Reading a minibinder's interface with archaeal EF1B

The starting design is a helical minibinder of 76 residues. Its first two helices lie against strands and loops of the target, an archaeal protein containing the guanine nucleotide exchange domain of translation elongation factor EF1B (beta/delta subunit).

Target sequence: MGKAALIYAVRPDGPDVDMDKLEECIRGVPYFETLEKKPFIYGMEQIIATFILDDKDPKSDPDSVEKQLSETEGVSSIEQLALTLI

Starting binder: SALMRLMRMLLDNSVDVFDRYAADHGVPATPRLFMRFLTKAQKRFKAYVAENGSDLSEDDIRDFLEAQAEEFMAQQ

Folding the sequences together gives this model.
């Protein structure tokens, strides 16, 4: 029983994506904890987003978060960086 | 995990392969085109690993990326 940190890299579909709006959308995903913009490739940025999941909450699962991130407008690629018990 | 490590190796090799094949085909290597390539390659690679297992070398990953890049550039 406990909590887990789920960390994703979220990458835009091109350099013209409004990264501030993308950040705003990601903050609205359930279990959101924090995010940080970092360099990616070809002068683009990526967002490193952390979510805190709780096994006492049946809705808090990694697949649900991944689905919402992948369906976010302007997102073309996501990568799970970690799922770590805390 | 093994998949996370393999996906990282795929990404780390993707720019060099993409740039080389774009140049070979006379296709401009733009960020948007790269993301289209990367997204397709990542999806196909996950399916490839699910079918073939995770015991893959970096050479196997580059071979995979080269096949994807050849197909991708032929369609541009």
């Amino acid at each position: 029983m406990g909590k887990a940190a789920l960390i994703y890299a979220v990458r835009p579909d091109g350099p013209d994506v409004d990264m501030d709006k993308l950040e705003e959308c990601i903050r609205g995903v359930p279990y959101f904890e924090t995010l940080e913009k970092k360099p990616f490739i070809y002068g683009m940025e990526q967002i490193i987003a952390t979510f805190i999941l709780d096994d006492k909450d049946p809705k808090s699962d990694p697949d649900s978060v991944e689905k919402q991130l992948s369906e976010t407008e302007g997102v073309s690629s996501i990568e799970q960086l970690a799922l770590t018990l805390i | 995990s093994a998949l996370m490590r393999l996906m990282r190796m795929l990404l780390d090799n993707s720019v060099d392969v993409f740039d080389r094949y774009a140049a070979d085909h006379g296709v401009p290597a733009t960020p948007r085109l790269f993301m289209r390539f990367l997204t397709k390659a990542q999806k196909r690679f996950k399916a490839y690993v699910a079918e073939n297992g995770s015991d893959l070398s970096e050479d196997d990953i580059r071979d995979f990326l080269e096949a994807q890049a050849e197909e991708f550039m032929a369609q541009q």

On binder helix 1, Met4, Leu11 and Val15 rest against target Gln80, Phe40 and Ile41, respectively. On helix 2, Pro31, Phe34 and Met35 cover the target's hydrophobic patch of Phe40, Ile41, Tyr42 and Met44. Hydrogen bonds and salt bridges complete the interface.

All structures and binding outcomes here are computer predictions, not measurements. Each step makes one or more substitutions in the best design so far, called the parent.

Q: What happens with T39S, on binder helix 2?

A: The modelled interaction gets much stronger, and this design becomes the parent. Like threonine, Ser39 hydrogen bonds to the backbone of target Ser76, but it also nestles against that residue. Shedding the methyl group probably allows a closer fit to the strand.

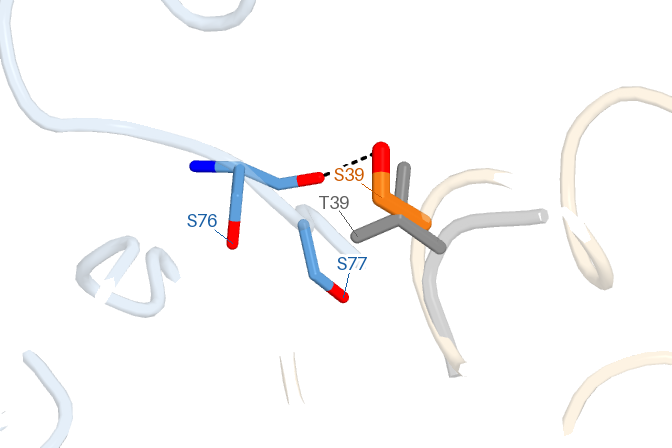
T39S beside target Ser76 and Ser77, with the old side chain gray, the new one orange and target residues blue. Dashes in these pictures mark polar contacts in a single prediction; the discussion ignores those that don't recur across predictions.

Q: How does A29F/L38Q fare, in a binder loop and helix 2?

A: The pair is expected to hurt, so the parent stays. Phe29 leans on target Tyr42, which alanine only grazes, while Gln38, like leucine, just brushes target Phe40 and Ser77. Elsewhere, binder Met35 gains contact with target Ser76, but binder Asp19 loses its hydrogen bond to Tyr42, and binder Gln42 switches from target Ser77 to the Ile78 backbone. The added packing may not repay this rearrangement.

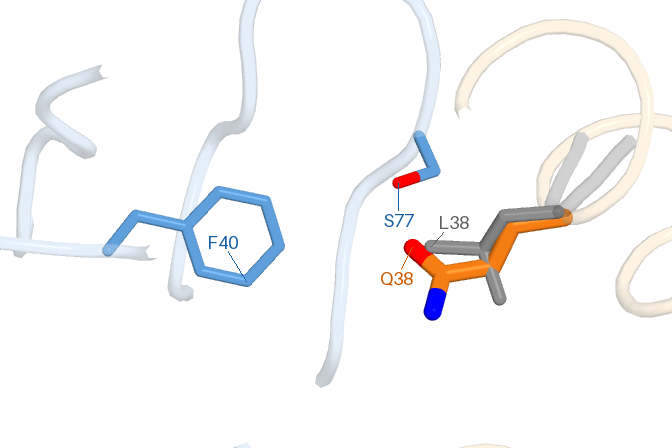
L38Q with target Phe40 and Ser77.

Q: What about R5E/S39T, on helices 1 and 2?

A: This is predicted to be very damaging and is dropped. Binder position 5 has no lasting target contact with either residue. Thr39 keeps the hydrogen bond to target Ser76 but gives up the close packing. Since this reverses the first step, threonine is the likely main cause.

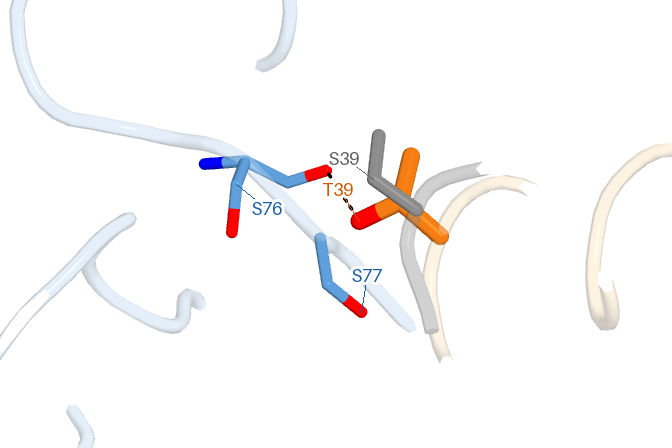
S39T with target Ser76 and Ser77.

Q: D19E/R32K preserves a charge on each of helices 1 and 2. What follows?

A: It is predicted to be advantageous, and both substitutions carry forward. The longer Glu19 retains the hydrogen bond to target Tyr42. Binder Arg32, salt-bridged in the starting design, only skims the target loop from Asp13 to Pro15 in this parent; Lys32 does likewise and also brushes Asp16. A positive charge suits that acidic loop, but these small differences do not reveal which substitution matters.

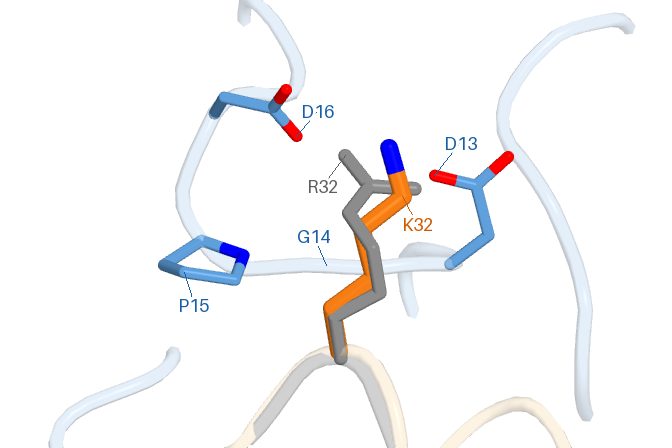
R32K with target Asp13, Gly14, Pro15 and Asp16.

Q: What does M4Q/L11Q do, with two glutamines on helix 1?

A: The modelled interaction gets much weaker, and the parent stands. Gln4 hydrogen bonds to target Gln80 instead of packing against it, and Gln11 trades leucine's contact with target Phe40 for a hydrogen bond to target Arg11. Such bonds compete with water and probably cannot make up for the lost nonpolar packing.

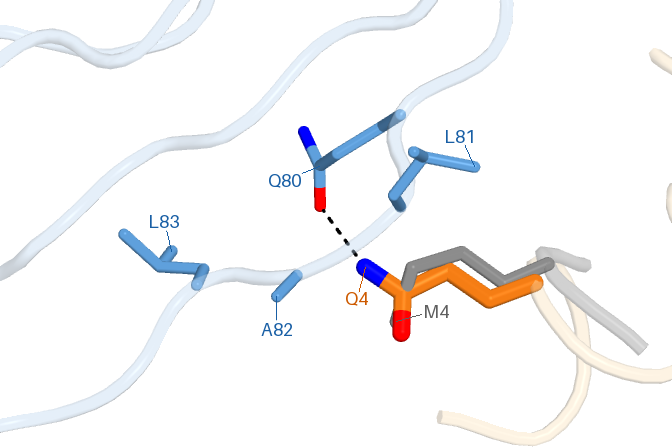
M4Q with target Gln80, Leu81, Ala82 and Leu83.

Q: And M4P, near the start of helix 1?

A: Proline is expected to hurt and is not kept. Where Met4 lies against target Gln80, Pro4 hardly reaches Glu79 or Gln80. The shorter reach is a plausible cause, and proline may also disturb the helix.

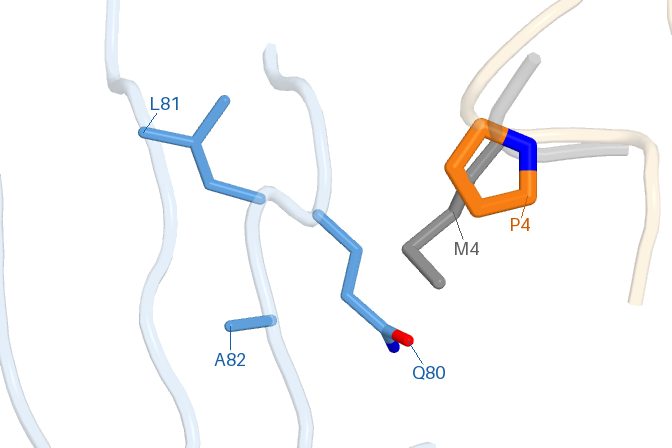
M4P with target Gln80, Leu81 and Ala82.

Q: What comes of R8E/S39A, on helices 1 and 2?

A: The combination is predicted to be damaging, leaving the parent unchanged. Binder Arg8 forms a salt bridge with target Glu79, despite the nearby positive charge of target Arg11; Glu8 loses that bridge and puts acid near acid. Ala39 still fits against target Ser76 but has no hydroxyl to bond with its backbone. Either loss could contribute.

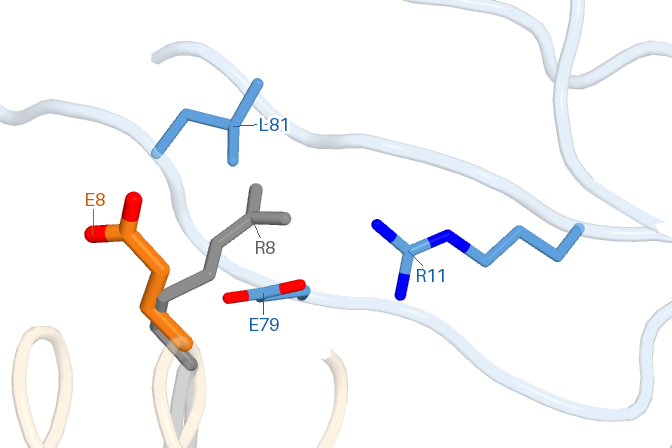
R8E with target Arg11, Glu79 and Leu81.

Q: How does K32Y, on helix 2, compare with the parent?

A: It is expected to hurt greatly, so lysine stays. Tyr32 makes only glancing contact with target Asp13 and Pro15, but lysine's contacts here are light too. They do not explain so large an effect, though losing a positive charge beside an acidic loop might.

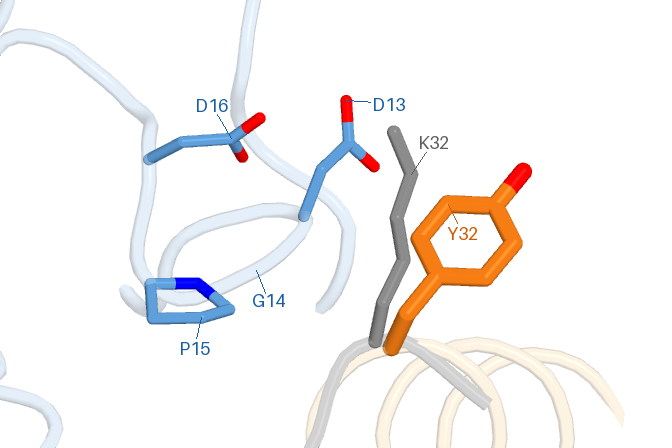
K32Y with the target loop from Asp13 to Asp16.

Q: What is the effect of Q42E/I61V, on helices 2 and 3?

A: The pair is expected to help and enters the parent. Glu42 keeps glutamine's hydrogen bond to target Ser77, while position 61 has no persistent target contact before or after. The new negative charge may suit nearby target Arg11, or valine may adjust the binder's own packing; the contacts at these positions do not settle it.

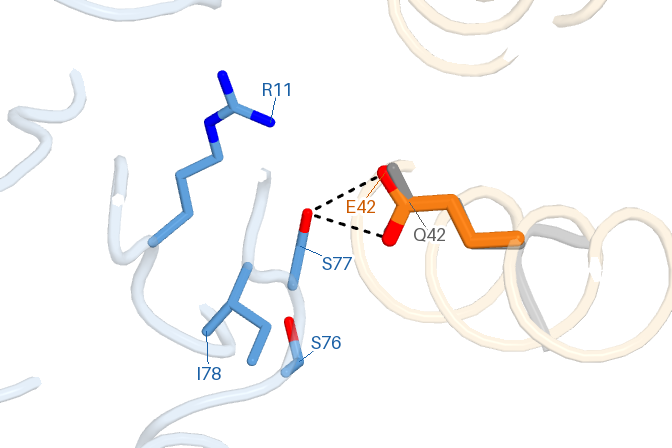
Q42E with target Arg11, Ser76, Ser77 and Ile78.

Q: What if M4H puts a ring on helix 1?

A: The modelled interaction gets weaker, and methionine is retained. His4 still rests on target Gln80, and binder Val15 and Glu19 even gain packing with target Tyr42, so no lost contact accounts for the result. A flexible, nonpolar chain may simply fit this site better.

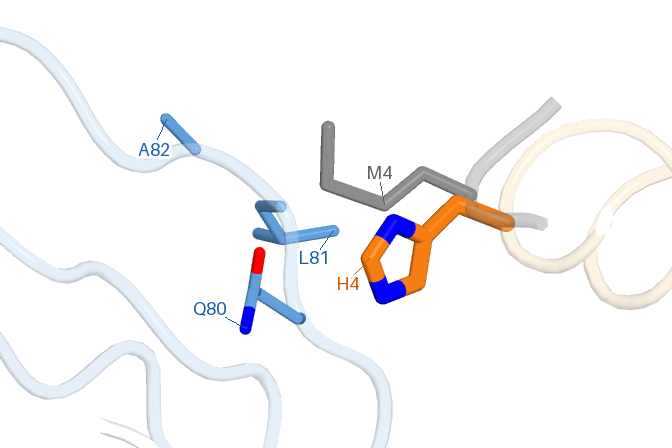
M4H with target Gln80, Leu81 and Ala82.

Q: How does R20A, further along helix 1, turn out?

A: It is predicted to be tolerated, with essentially no change, and the parent stays. Neither arginine nor alanine engages the target consistently here, which fits the neutral result.

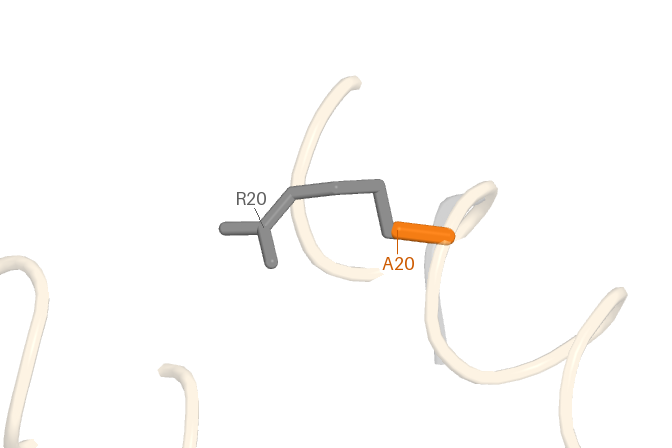
R20A, with no target residue close enough to draw.

Q: What happens when P31S/F34L alters helix 2?

A: This step is predicted to be damaging and is set aside. Ser31 keeps proline's target partners, Pro15, Tyr42 and Met44, and Leu34 still meets target Ile41 and Tyr42. However, binder Val15 loses its hold on Ile41. A polar serine and a smaller leucine may cover this hydrophobic patch less well, though their effects cannot be separated.

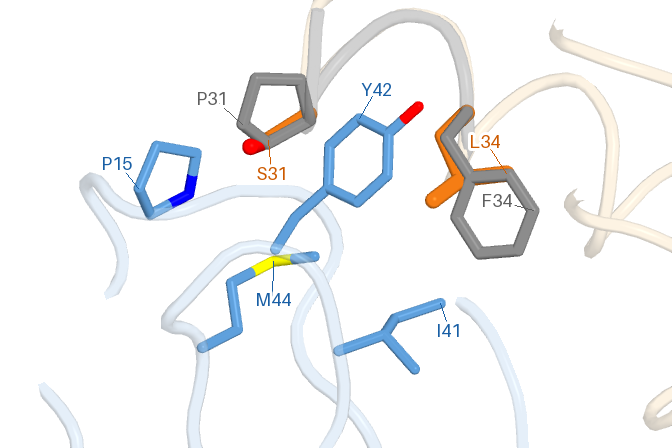
P31S/F34L with target Pro15, Ile41, Tyr42 and Met44.

Q: What about R8Y/E19L, both on helix 1?

A: The modelled interaction gets far weaker, so neither is kept. Tyr8 cannot form the salt bridge to target Glu79, nor Leu19 the hydrogen bond to target Tyr42. Binder Pro31 also loses its packing with target Met44, and the parent's salt bridge from binder Lys46 to target Glu66 disappears. A new bridge between binder Glu42 and target Arg11 apparently cannot compensate.

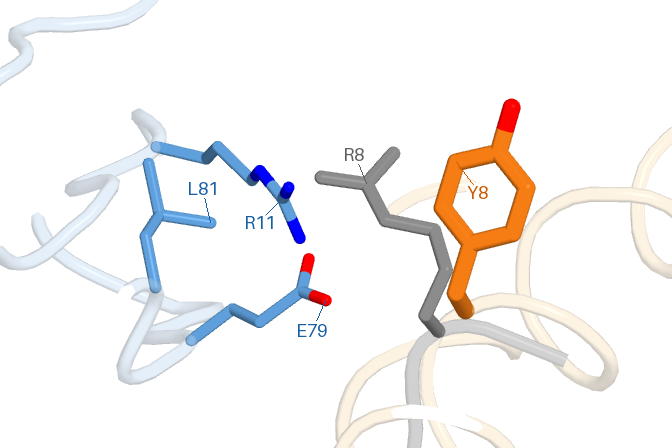
R8Y with target Arg11, Glu79 and Leu81.

Q: Where does R8A/K32D, on helices 1 and 2, lead?

A: It is expected to hurt, and the parent remains. Ala8 gives up the bridge to target Glu79. In this parent Lys32 forms a salt bridge with target Asp13, whereas Asp32 only brushes the loop and is probably repelled by it. Binder Glu42 again pairs with target Arg11, but the lost bridges seem to matter more.

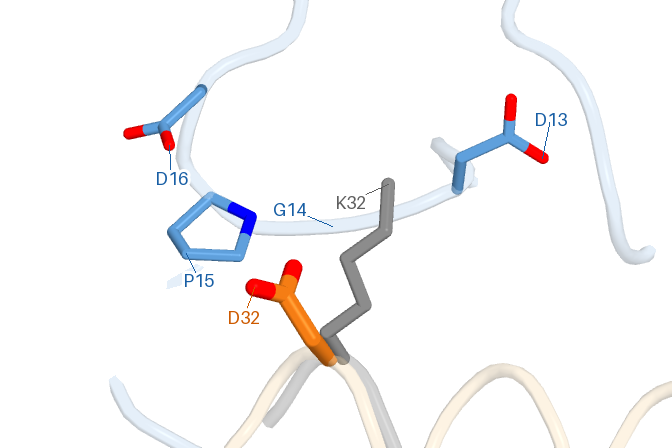
K32D with target Asp13, Gly14, Pro15 and Asp16.

Q: How does K32H/L38Q, on helix 2, fare?

A: The pair is predicted to be damaging and is discarded. His32 lies against target Gly14 and Pro15 and hydrogen bonds to Asp16, but lacks lysine's bridge to Asp13. Gln38 loses leucine's faint contact with target Phe40 and Ser77. Histidine, being mostly neutral, may suit the loop less, but L38Q also appears in an earlier unfavorable pair, so either could be responsible.

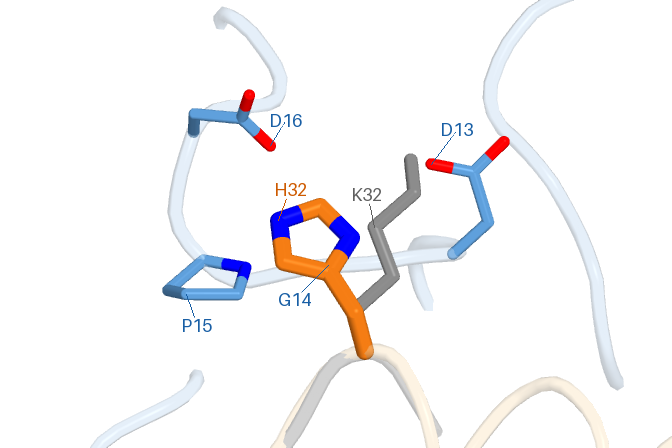
K32H with the target loop from Asp13 to Asp16.

Q: What does N13H do, midway along helix 1?

A: Histidine is predicted to be tolerated, performing about like the parent, and is not carried forward. Neither side chain makes sustained contact with the target, so the interface probably feels little difference.

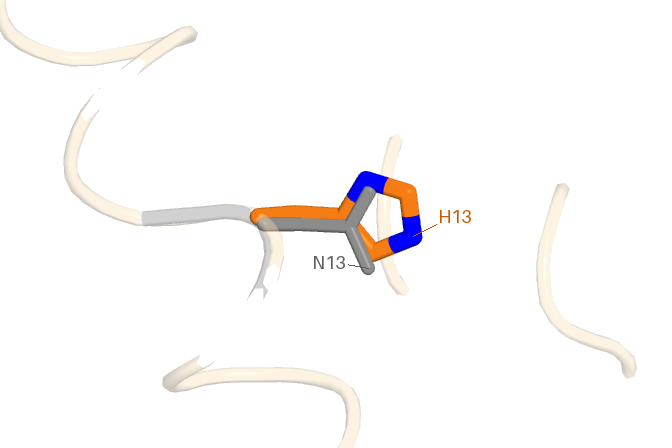
N13H, with no target residue near enough to show.

The best design overall carries D19E/R32K/T39S/Q42E/I61V. Its modelled interaction is much stronger than that of the starting design, and its interface is predicted with confidence.

Final binder: SALMRLMRMLLDNSVDVFERYAADHGVPATPKLFMRFLSKAEKRFKAYVAENGSDLSEDDVRDFLEAQAEEFMAQQ

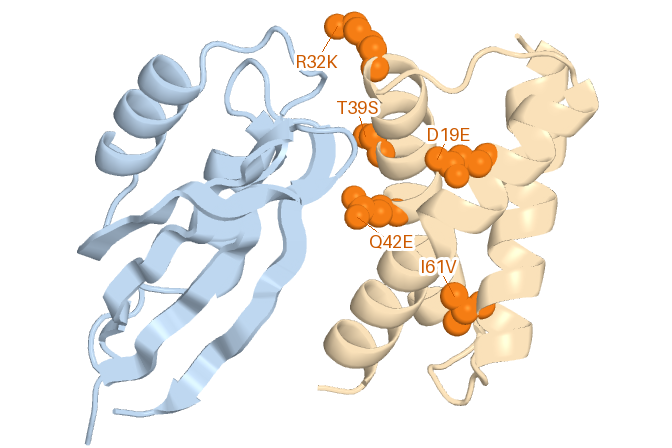
The final complex, with the target pale blue, the binder pale orange and side chains that differ from the start as orange spheres.

Against this target, the predictions favor a nonpolar center: binder Leu11, Val15, Pro31, Phe34 and Met35 over target Phe40, Ile41, Tyr42 and Met44, with a flexible Met4 reaching target Gln80. At binder position 39 they favor serine, which both fits against target Ser76 and bonds to its backbone. This is the only gain traced to a single substitution.

Around that center, they favor positive side chains at binder positions 8, 32 and 46, facing target Glu79, Asp13 and Glu66, and glutamates at 19 and 42, hydrogen bonded to target Tyr42 and Ser77. Much of this evidence comes from paired substitutions, and the roles of binder Val15, Met35 and Lys46 rest on modelled contacts alone.

The predictions argue against threonine at binder position 39, proline or histidine at 4, and removing the positive charges at 8 and 32. They also disfavor trading nonpolar packing for polar side chains, even when new hydrogen bonds appear.